The target is an anti-sigma factor antagonist from an Actinomycetes bacterium.

Target sequence: MELQRQDFDQQPRSASRPGSGVEQFHLVGMNGTRVVVATGEIDIASSPGLWVALSEAIAAGQGEVIVDLSGVTFIDSQGLNVLLRAYKALSPEGRELCLRSPRPQARKALEVSGVASVLRMDG

Starting nanobody, numbered sequentially along the chain: QVQLQESGGGLVQPGGSLRLSCAASGDISSILIMGWYRQSPGKQRELVATILDNGRKHHVYSVKGRFTISRENAKNAWYLQMNSLKPEDTGVYYCHAFQLNGPLSWGQGTQVTVSS

Predicted starting complex, target first:
């Protein structure tokens, strides 16, 4: 029996698998509607993670996609660009991107950029 | 990158009209949102109207029915028709573009003064 050669000796330096990155952006789904829950700062470093979550939400359903911004403390033009990218992906299918509960900074960023005039917003 | 240049500002009496023009050059194929913003003395820049690449328009409440954004694809230009102007409309008007996978861009601004 080779218990000492079991996989724990192989650990160590393996790169982390997904899971830690998903904490900032994660998908919750029900009945064809998908919600991407976002937290923290959305900027050039984190925007790729937001795009991954949105891409998955778009592919997984046929209805609207919702981005819950209630946990977002900051968003810059890179994050806004990701939201527009999702809008462009949904628009040909007649589907909507809805932003939920933006905090004051995110709401201001959406307004100054013009994105607020493009996307539906709840709360 | 896109470059924006406004024209058409000026001095006008209350009730008058002006038409602002914004000419875009450079990489215009990536523009998704075109906007007009204004900044009154002592205040922050605020949205006036937007038009999307698909033609959808939005106007803020304070200008709805008086201002109309439009675009002319053949000239890569966007316009703001401003009717029934009020002193409260006085400010510097900026043309704005948001490019997909690119920066926000602003024009230099054109002054609109509505004064009796």
């Amino acid at each position: 029996m080779e218990l000492q050669r079991q996989d724990f000796d192989q650990q160590p330096r393996s790169a982390s698998r997904p899971g830690s990155g998903v904490e900032q952006f994660h998908l919750v789904g029900m009945n064809g509607t998908r919600v991407v829950v976002a937290t923290g700062e959305i900027d050039i470093a984190s925007s790729p993670g937001l795009w991954v979550a949105l891409s998955e939400a778009i592919a997984a359903g046929q209805g609207e996609v919702i981005v819950d911004l209630s946990g977002v403390t900051f968003i810059d033009s890179q994050g806004l660009n990701v939201l527009l990218r999702a809008y462009k992906a949904l628009s040909p299918e007649g589907r909507e991107l809805c932003l939920r509960s933006p905090r004051p900074q995110a709401r201001k960023a959406l307004e100054v950029s013009g994105v607020a005039s493009v996307l539906r917003m709840d709360g | 990158q896109v470059q924006l240049q406004e024209s058409g500002g000026g001095l006008v009496q209350p009730g008058g009209s002006l038409r602002l023009s914004c000419a875009a050059s450079g990489d215009i194929s990536s523009i998704l949102i075109m906007g007009w913003y204004r900044q009154s003395p002592g205040k922050q820049r605020e949205l006036v109207a937007t038009i999307l690449d698909n033609g959808r328009k939005h106007h803020v409440y304070s200008v709805k029915g008086r201002f109309t954004i439009s675009r002319e694809n053949a000239k890569n230009a966007w316009y703001l028709q401003m009717n029934s102007l009020k002193p409260e409309d006085t400010g510097v008007y900026y043309c704005h573009a948001f490019q997909l996978n690119g920066p926000l861009s602003w024009g230099q601004g054109t002054q609109v003064t509505v004064s009796s």

All structures and changes in binding described here are computational predictions, unconfirmed by measurement.

The first mutant, N54->D + R56->K + L100->D + N101->G, scores above the starting nanobody and becomes the parent sequence. In CDR2, R56 hydrogen-bonds to the backbone of target V118, whereas K56 bonds to target Y87, which position 54 only grazes before and after. In CDR3, D100 gives up the leucine's packing against target L84 and R85. The backbone at 101 keeps its bond to target N81 and adds target Q78, while binder G102 loses its bond to N81. Glycine's flexibility may help the loop settle, but no mutation is tested alone.

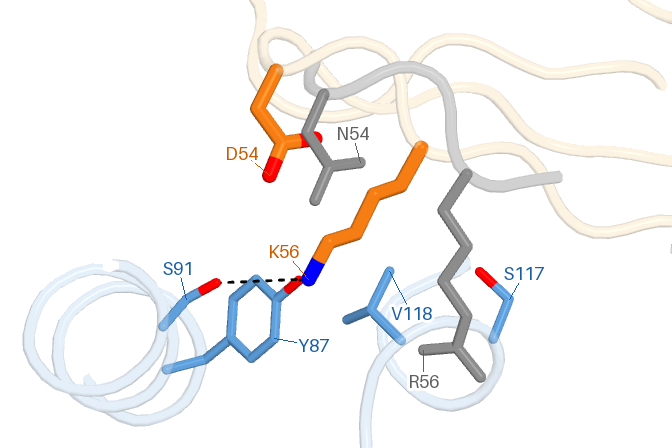
R56->K and N54->D near target Y87, S91, S117 and V118, with old side chains gray, new ones orange and target residues blue. In every panel, a dashed line is a polar contact in that particular model; the discussion ignores those that don't recur across predictions.

I28->V + H58->N + L104->M scores far above the parent sequence and replaces it. N58 stays against target S117, as the histidine does, and adds a hydrogen bond to its backbone. M104 rests on target S113 much like the leucine, and position 28 has no lasting contact in either form. Binder H96 loses its bond to the backbone of target S113, and binder F98 leaves target V115, so the contacts do not readily explain so large a gain.

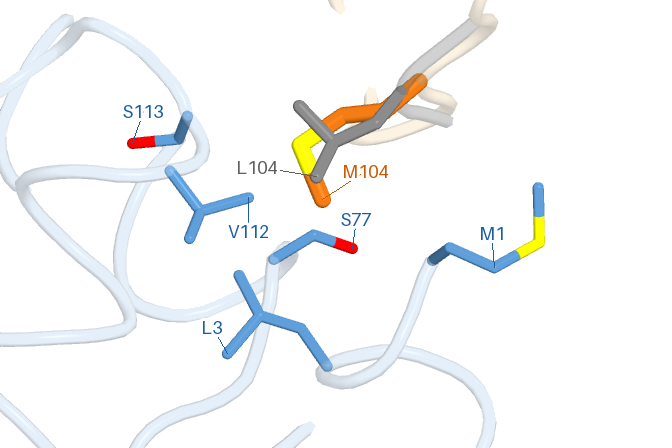
L104->M with target M1, L3, S77, V112 and S113.

With I33->L + L52->F + P103->A, the mutant scores above the parent sequence, and all three mutations are carried forward. L52 lies against target Y87 and V118; the larger F52 also reaches L84 and K88. In CDR1, L33 keeps target V115 and trades L84 for G114 and V118. Position 103 stays out of contact. Elsewhere, binder D100 gains a salt bridge to target R85 and binder F98 regains target V115, although framework Y37 loses a bond to the backbone of target E111. Fuller coverage of the target's hydrophobic patch is a plausible reason for the gain.

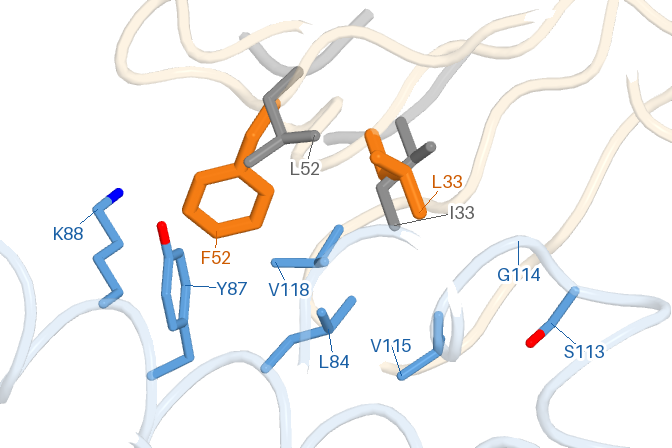
I33->L and L52->F beside target L84, Y87, K88, V115 and V118.

F52->L + K57->T + D100->F + G101->N scores far below the parent sequence, which is kept. Leucine at 52 no longer reaches target L84 or K88. F100 lies against target R85 but has no charge to pair with it, and the backbone of N101 holds target Q78 without N81. Position 57 makes no stable contact either way. Both nonpolar coverage and polar pairing shrink, and either could account for the drop.

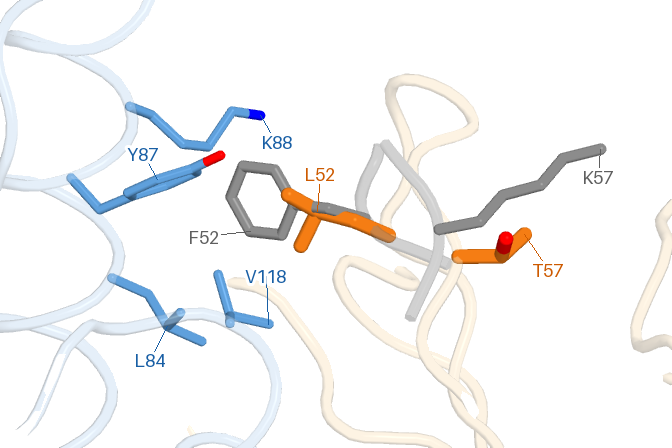
F52->L and K57->T, shown with target L84, Y87, K88 and V118.

The mutant T50->I + F52->I + G101->Q also scores far below the parent sequence. It cannot be placed reliably on the target, so only the old contacts can guide us. Isoleucine lacks the hydroxyl with which T50 can bond to target S117, and at 52 it replaces a broad ring with a short, branched group. Glutamine may also restrict the backbone that meets target Q78 and N81.

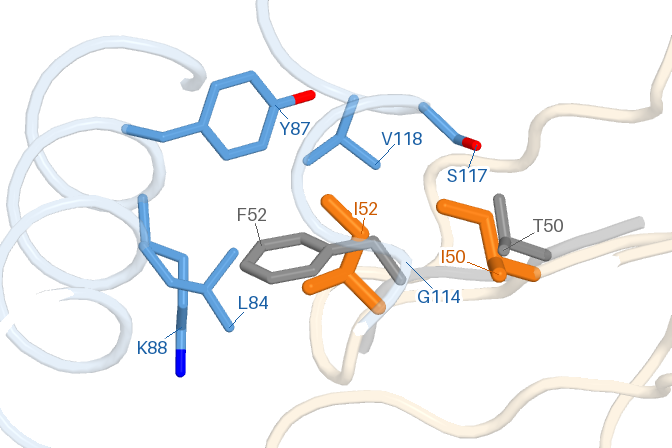
F52->I and T50->I with target L84, Y87, K88, S117 and V118.

Combining L33->Y + T50->I + H96->T gives a mutant that scores far below the parent sequence, again without a dependable model of the complex. Tyrosine may be too bulky for the place L33 occupies against target G114, V115 and V118. The hydroxyl at 50 is removed once more, and threonine may be too short to replace H96 against target S113.

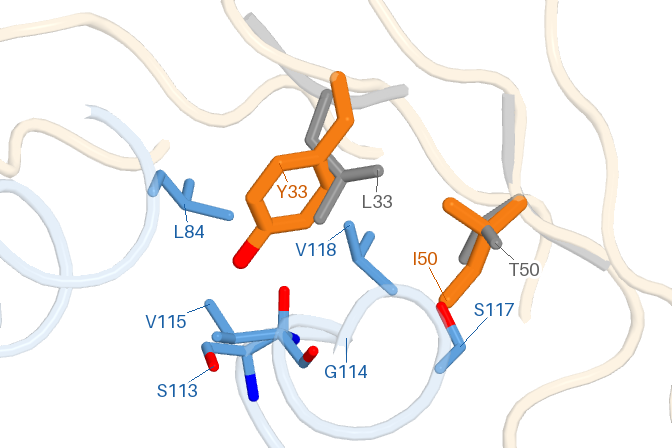
L33->Y and T50->I, overlaid on the parent's pose, near target G114, V115, S117 and V118.

F52->Y + D54->E + G101->Y scores far below the parent sequence. Although Y52 adds only a hydroxyl, it loses target L84 and K88, keeping Y87 and V118. E54 gives up the aspartate's faint contacts, and Y101 merely brushes target Q78 and N81 where glycine forms backbone bonds. The salt bridge from binder D53 to target K88 also disappears. In this combination, an aromatic ring at 52 is not enough to preserve the interface.

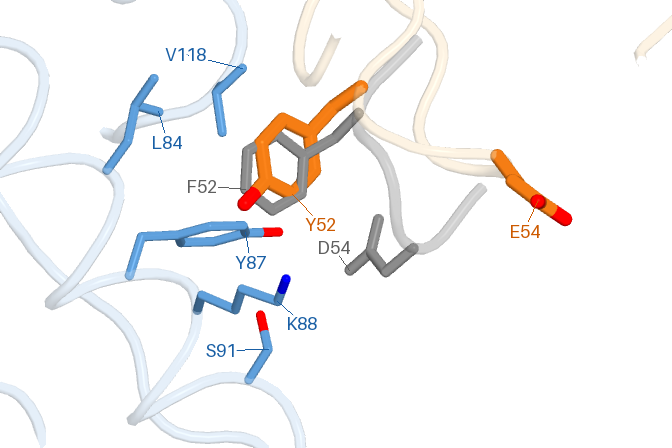
F52->Y and D54->E beside target L84, Y87, K88, S91 and V118.

Next, L33->Y + D54->L + F98->L + G102->A scores far below the parent sequence, and its position on the target is uncertain. In the parent, binder F98 nestles among target S77, L80, N81, L84, S113 and V115, a site that leucine would probably underfill. Alanine could disturb the backbone bond from G102 to target S77, and Y33 may again be crowded. D54 has little contact to lose.

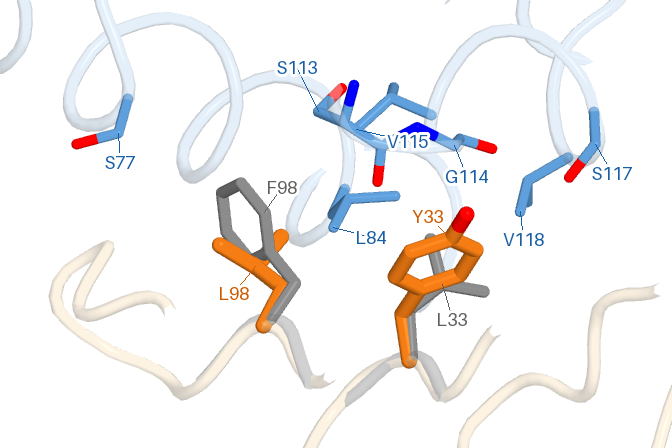
F98->L and L33->Y, overlaid on the parent's pose, with target S77, L84, S113, V115 and V118.

The set L33->I + D53->F + G101->L scores far below the parent sequence. F53 leans on target Y87 and K88 but cannot form the aspartate's salt bridge to K88, and I33 exchanges target G114 and V118 for L84. L101 keeps the backbone bonds to target Q78 and N81, so these do not strictly require glycine. Binder D100, however, loses its bridge to target R85. Leaving both basic residues without their partners may be the main cost.

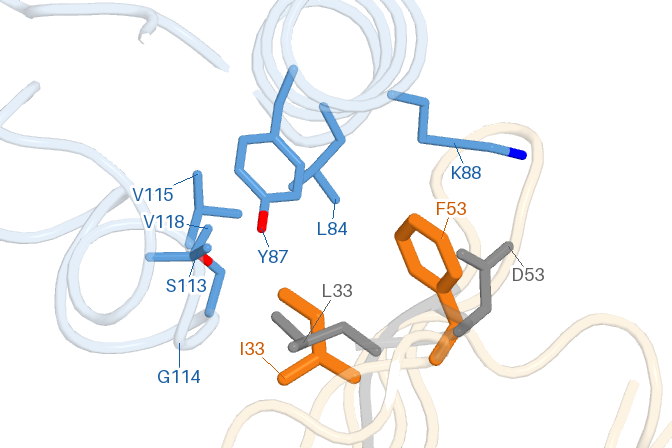
L33->I and D53->F near target L84, Y87, K88, V115 and V118.

With D53->W + K56->V + N58->Q, the nanobody scores far below the parent sequence. W53 touches target K88 without balancing its charge, and valine cannot supply the hydrogen bond that K56 makes to target Y87. Q58 remains against target S117, while binder L33 loses target V118. This side of the site appears to favor polar partners over added hydrophobic surface.

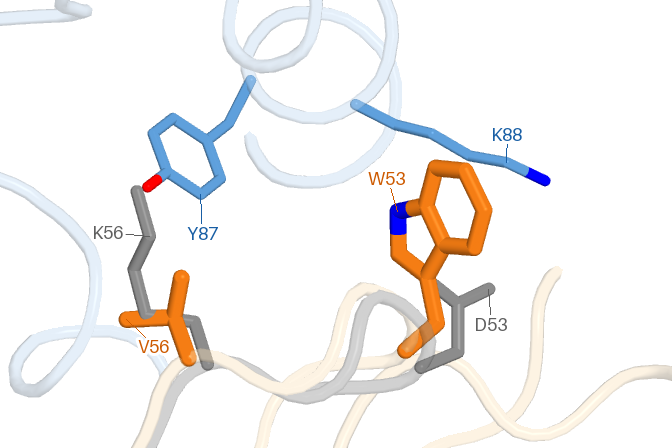
D53->W and K56->V with target Y87 and K88.

L33->I + F52->L + D100->F + M104->Q scores far below the parent sequence. I33 lets go of target G114 and V118, and L52 of target L84 and K88. F100 only grazes target N81, forfeiting the aspartate's hydrogen bond there and its salt bridge to target R85. Q104 skims target S77 and S113, whereas methionine sits against S113. With losses in every CDR, the cause cannot be localized.

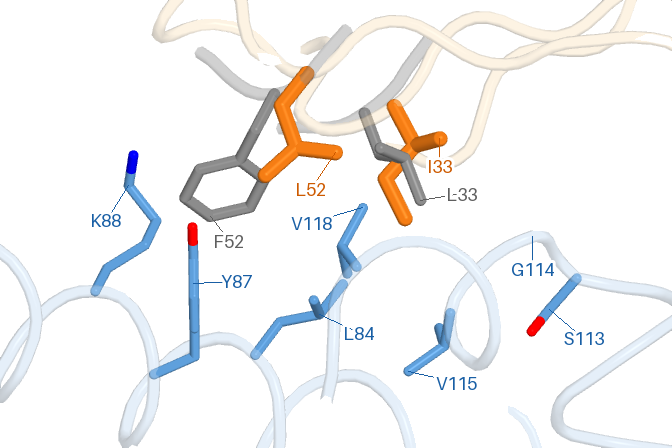
L33->I and F52->L among target L84, Y87, K88, G114, V115 and V118.

The related mutant L33->I + F52->L + D100->F likewise scores far below the parent sequence, so a large drop does not require M104->Q. Here I33 keeps target V115 and V118, but L52 again covers less than phenylalanine, and F100 again loses the polar links to target N81 and R85. A ring added at 100 does not seem to make up for the ring and charge removed.

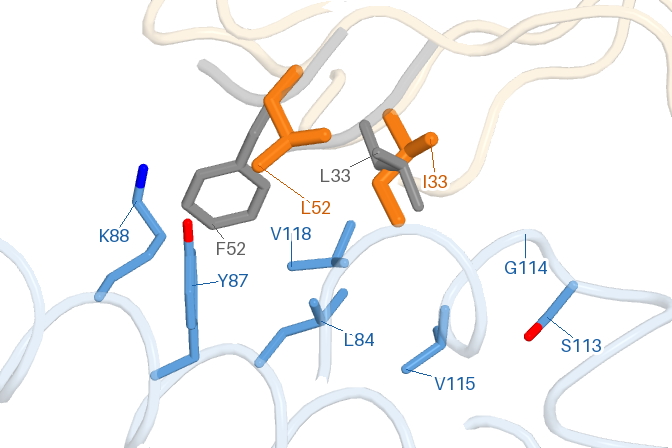
L33->I and F52->L, shown with target L84, Y87, K88, S113, V115 and V118.

L32->S + F98->M + G101->R scores far below the parent sequence and yields no trustworthy arrangement on the target. Serine removes the nonpolar side chain that L32 sets against target L84. Methionine is hydrophobic but lacks the flat, rigid shape of F98. R101 would add positive charge to a loop near target R85, which may be unfavorable.

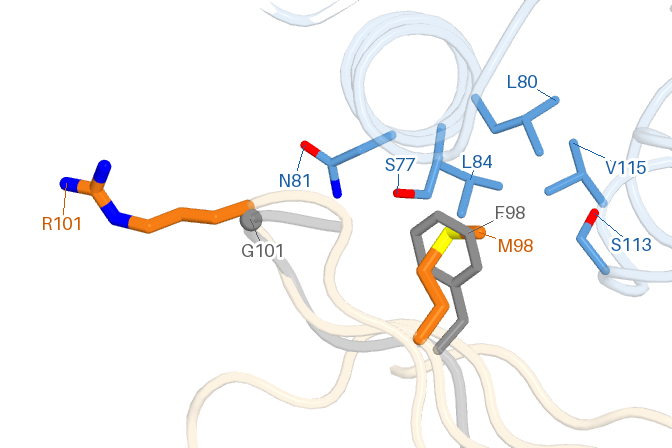
F98->M and G101->R near target S77, L80, N81, L84, S113 and V115.

The combination F52->W + D54->M + N58->Q + F98->Q scores far below the parent sequence. Its new contacts cannot be assigned with confidence. Q98 would put a polar amide beside target L80, L84 and V115, and W52 may overfill the space that phenylalanine occupies. The parent's contacts at 54 and 58 are lighter, though those mutations could contribute too.

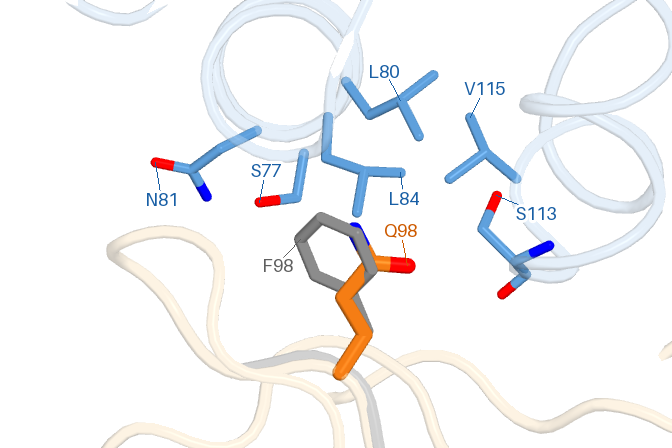
F98->Q, overlaid on the parent's pose, among target S77, L80, N81, L84, S113 and V115.

Carrying N58->Y + F98->T + Q99->V, the mutant scores far below the parent sequence, with no reliable placement. Threonine is probably too small for the site of F98, while Y58 would add bulk against target S117. Q99 has only a glancing contact with target N81 to lose. Every replacement of F98 so far accompanies an uncertain complex, which suggests an anchoring role, although other mutations are always present.

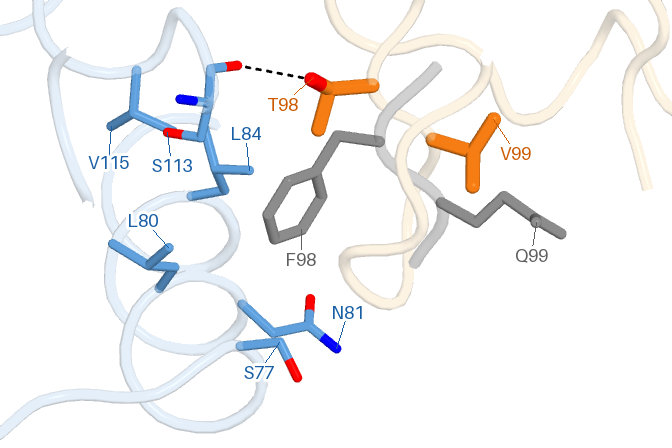
F98->T and Q99->V with target S77, L80, N81, L84, S113 and V115.

F52->L + N58->H + D100->F scores far below the parent sequence. Histidine at 58 rests on target S117 just as asparagine does. The visible losses are at the other positions: L52 misses target L84 and K88, and F100 neither bonds to target N81 nor pairs with R85. These are the likelier causes, though an effect at 58 is not excluded.

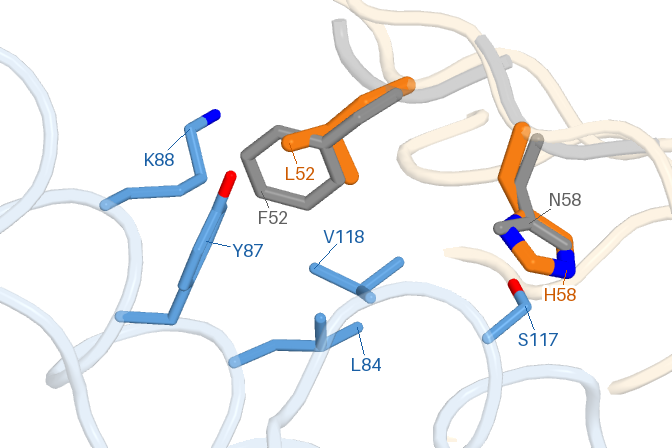
F52->L and N58->H beside target L84, Y87, K88, S117 and V118.

The mutant L32->V + L33->I + T50->N scores below the parent sequence. The shorter V32 hardly reaches target L84, and I33 gains that residue at the expense of target V118. N50 keeps the hydrogen bond to target S117 but not the threonine's packing. Binder D100 also loses its links to target N81 and R85. The surviving bond at 50 may help explain why the drop is smaller than in the mutants containing T50->I.

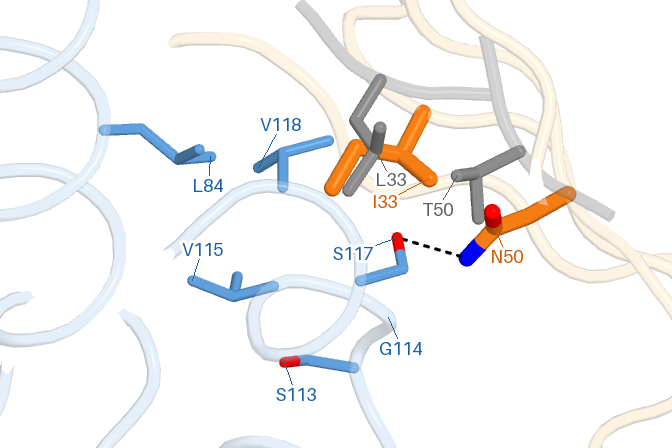
L33->I and T50->N near target L84, G114, V115, S117 and V118.

M34->V + F52->L + D100->G scores far below the parent sequence. Position 34 has no lasting target contact in either form. L52 again retains only target Y87 and V118, and G100 has no side chain to offer target N81 or R85. Binder L33 and F98 also lose some packing. Since both bulky and tiny replacements at 100 accompany large drops, the missing carboxylate may matter more than size, but F52->L is present in every such mutant.

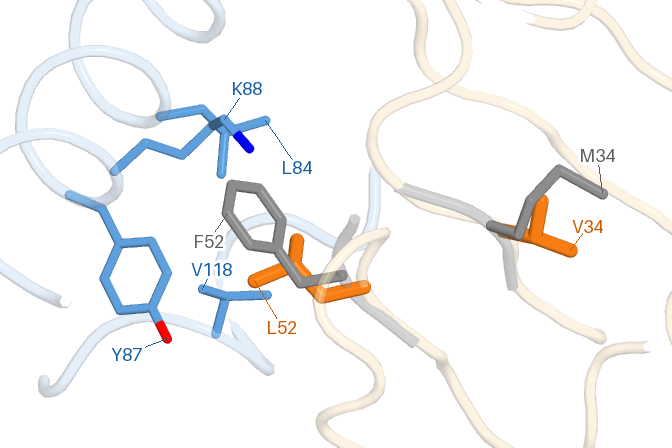
F52->L and M34->V with target L84, Y87, K88 and V118.

The best design overall is the third mutant, which scores far above the starting nanobody and has a confidently predicted interface. It carries I28->V + I33->L + L52->F + N54->D + R56->K + H58->N + L100->D + N101->G + P103->A + L104->M.

Final sequence: QVQLQESGGGLVQPGGSLRLSCAASGDVSSILLMGWYRQSPGKQRELVATIFDDGKKNHVYSVKGRFTISRENAKNAWYLQMNSLKPEDTGVYYCHAFQDGGAMSWGQGTQVTVSS

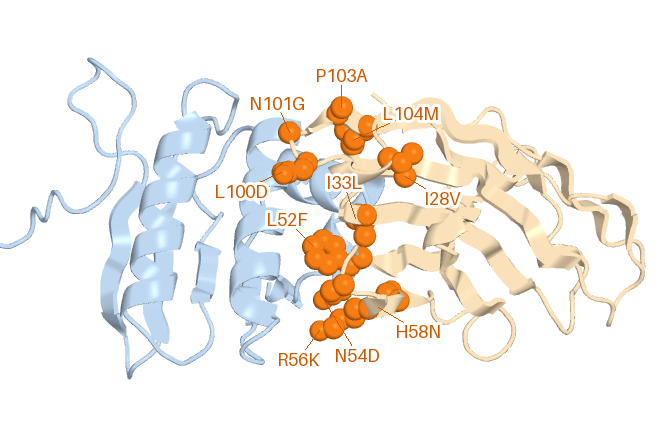
The whole final complex, with the target pale blue, the binder pale orange and side chains that differ from the start as orange spheres.

Against this largely helical site, the predictions favor a closely fitted hydrophobic center with polar partners around it. Because mutations always come in groups, each preference is an inference. The center calls for phenylalanine at binder 98, against target L80, L84 and V115, and at 52, across target L84, Y87, K88 and V118. Leucines at binder 32 and 33 complete the nonpolar surface.

Around it, the predictions favor aspartates at binder 53 and 100 to pair with target K88 and R85, lysine at 56 to bond with target Y87, and the small polar T50 and N58 beside target S117. Glycines at binder 101 and 102 present their backbone to target S77, Q78 and N81. Binder H96 and M104 cover target S113, and framework Y37, which is never varied, bonds to the backbone of target V112 and G114.

The changes to avoid, by these predictions, are replacing either phenylalanine, putting a bulky ring at 33, removing the hydrogen-bonding group at 50, enlarging 101, and trading the charged residues at 53, 56 and 100 for hydrophobic ones.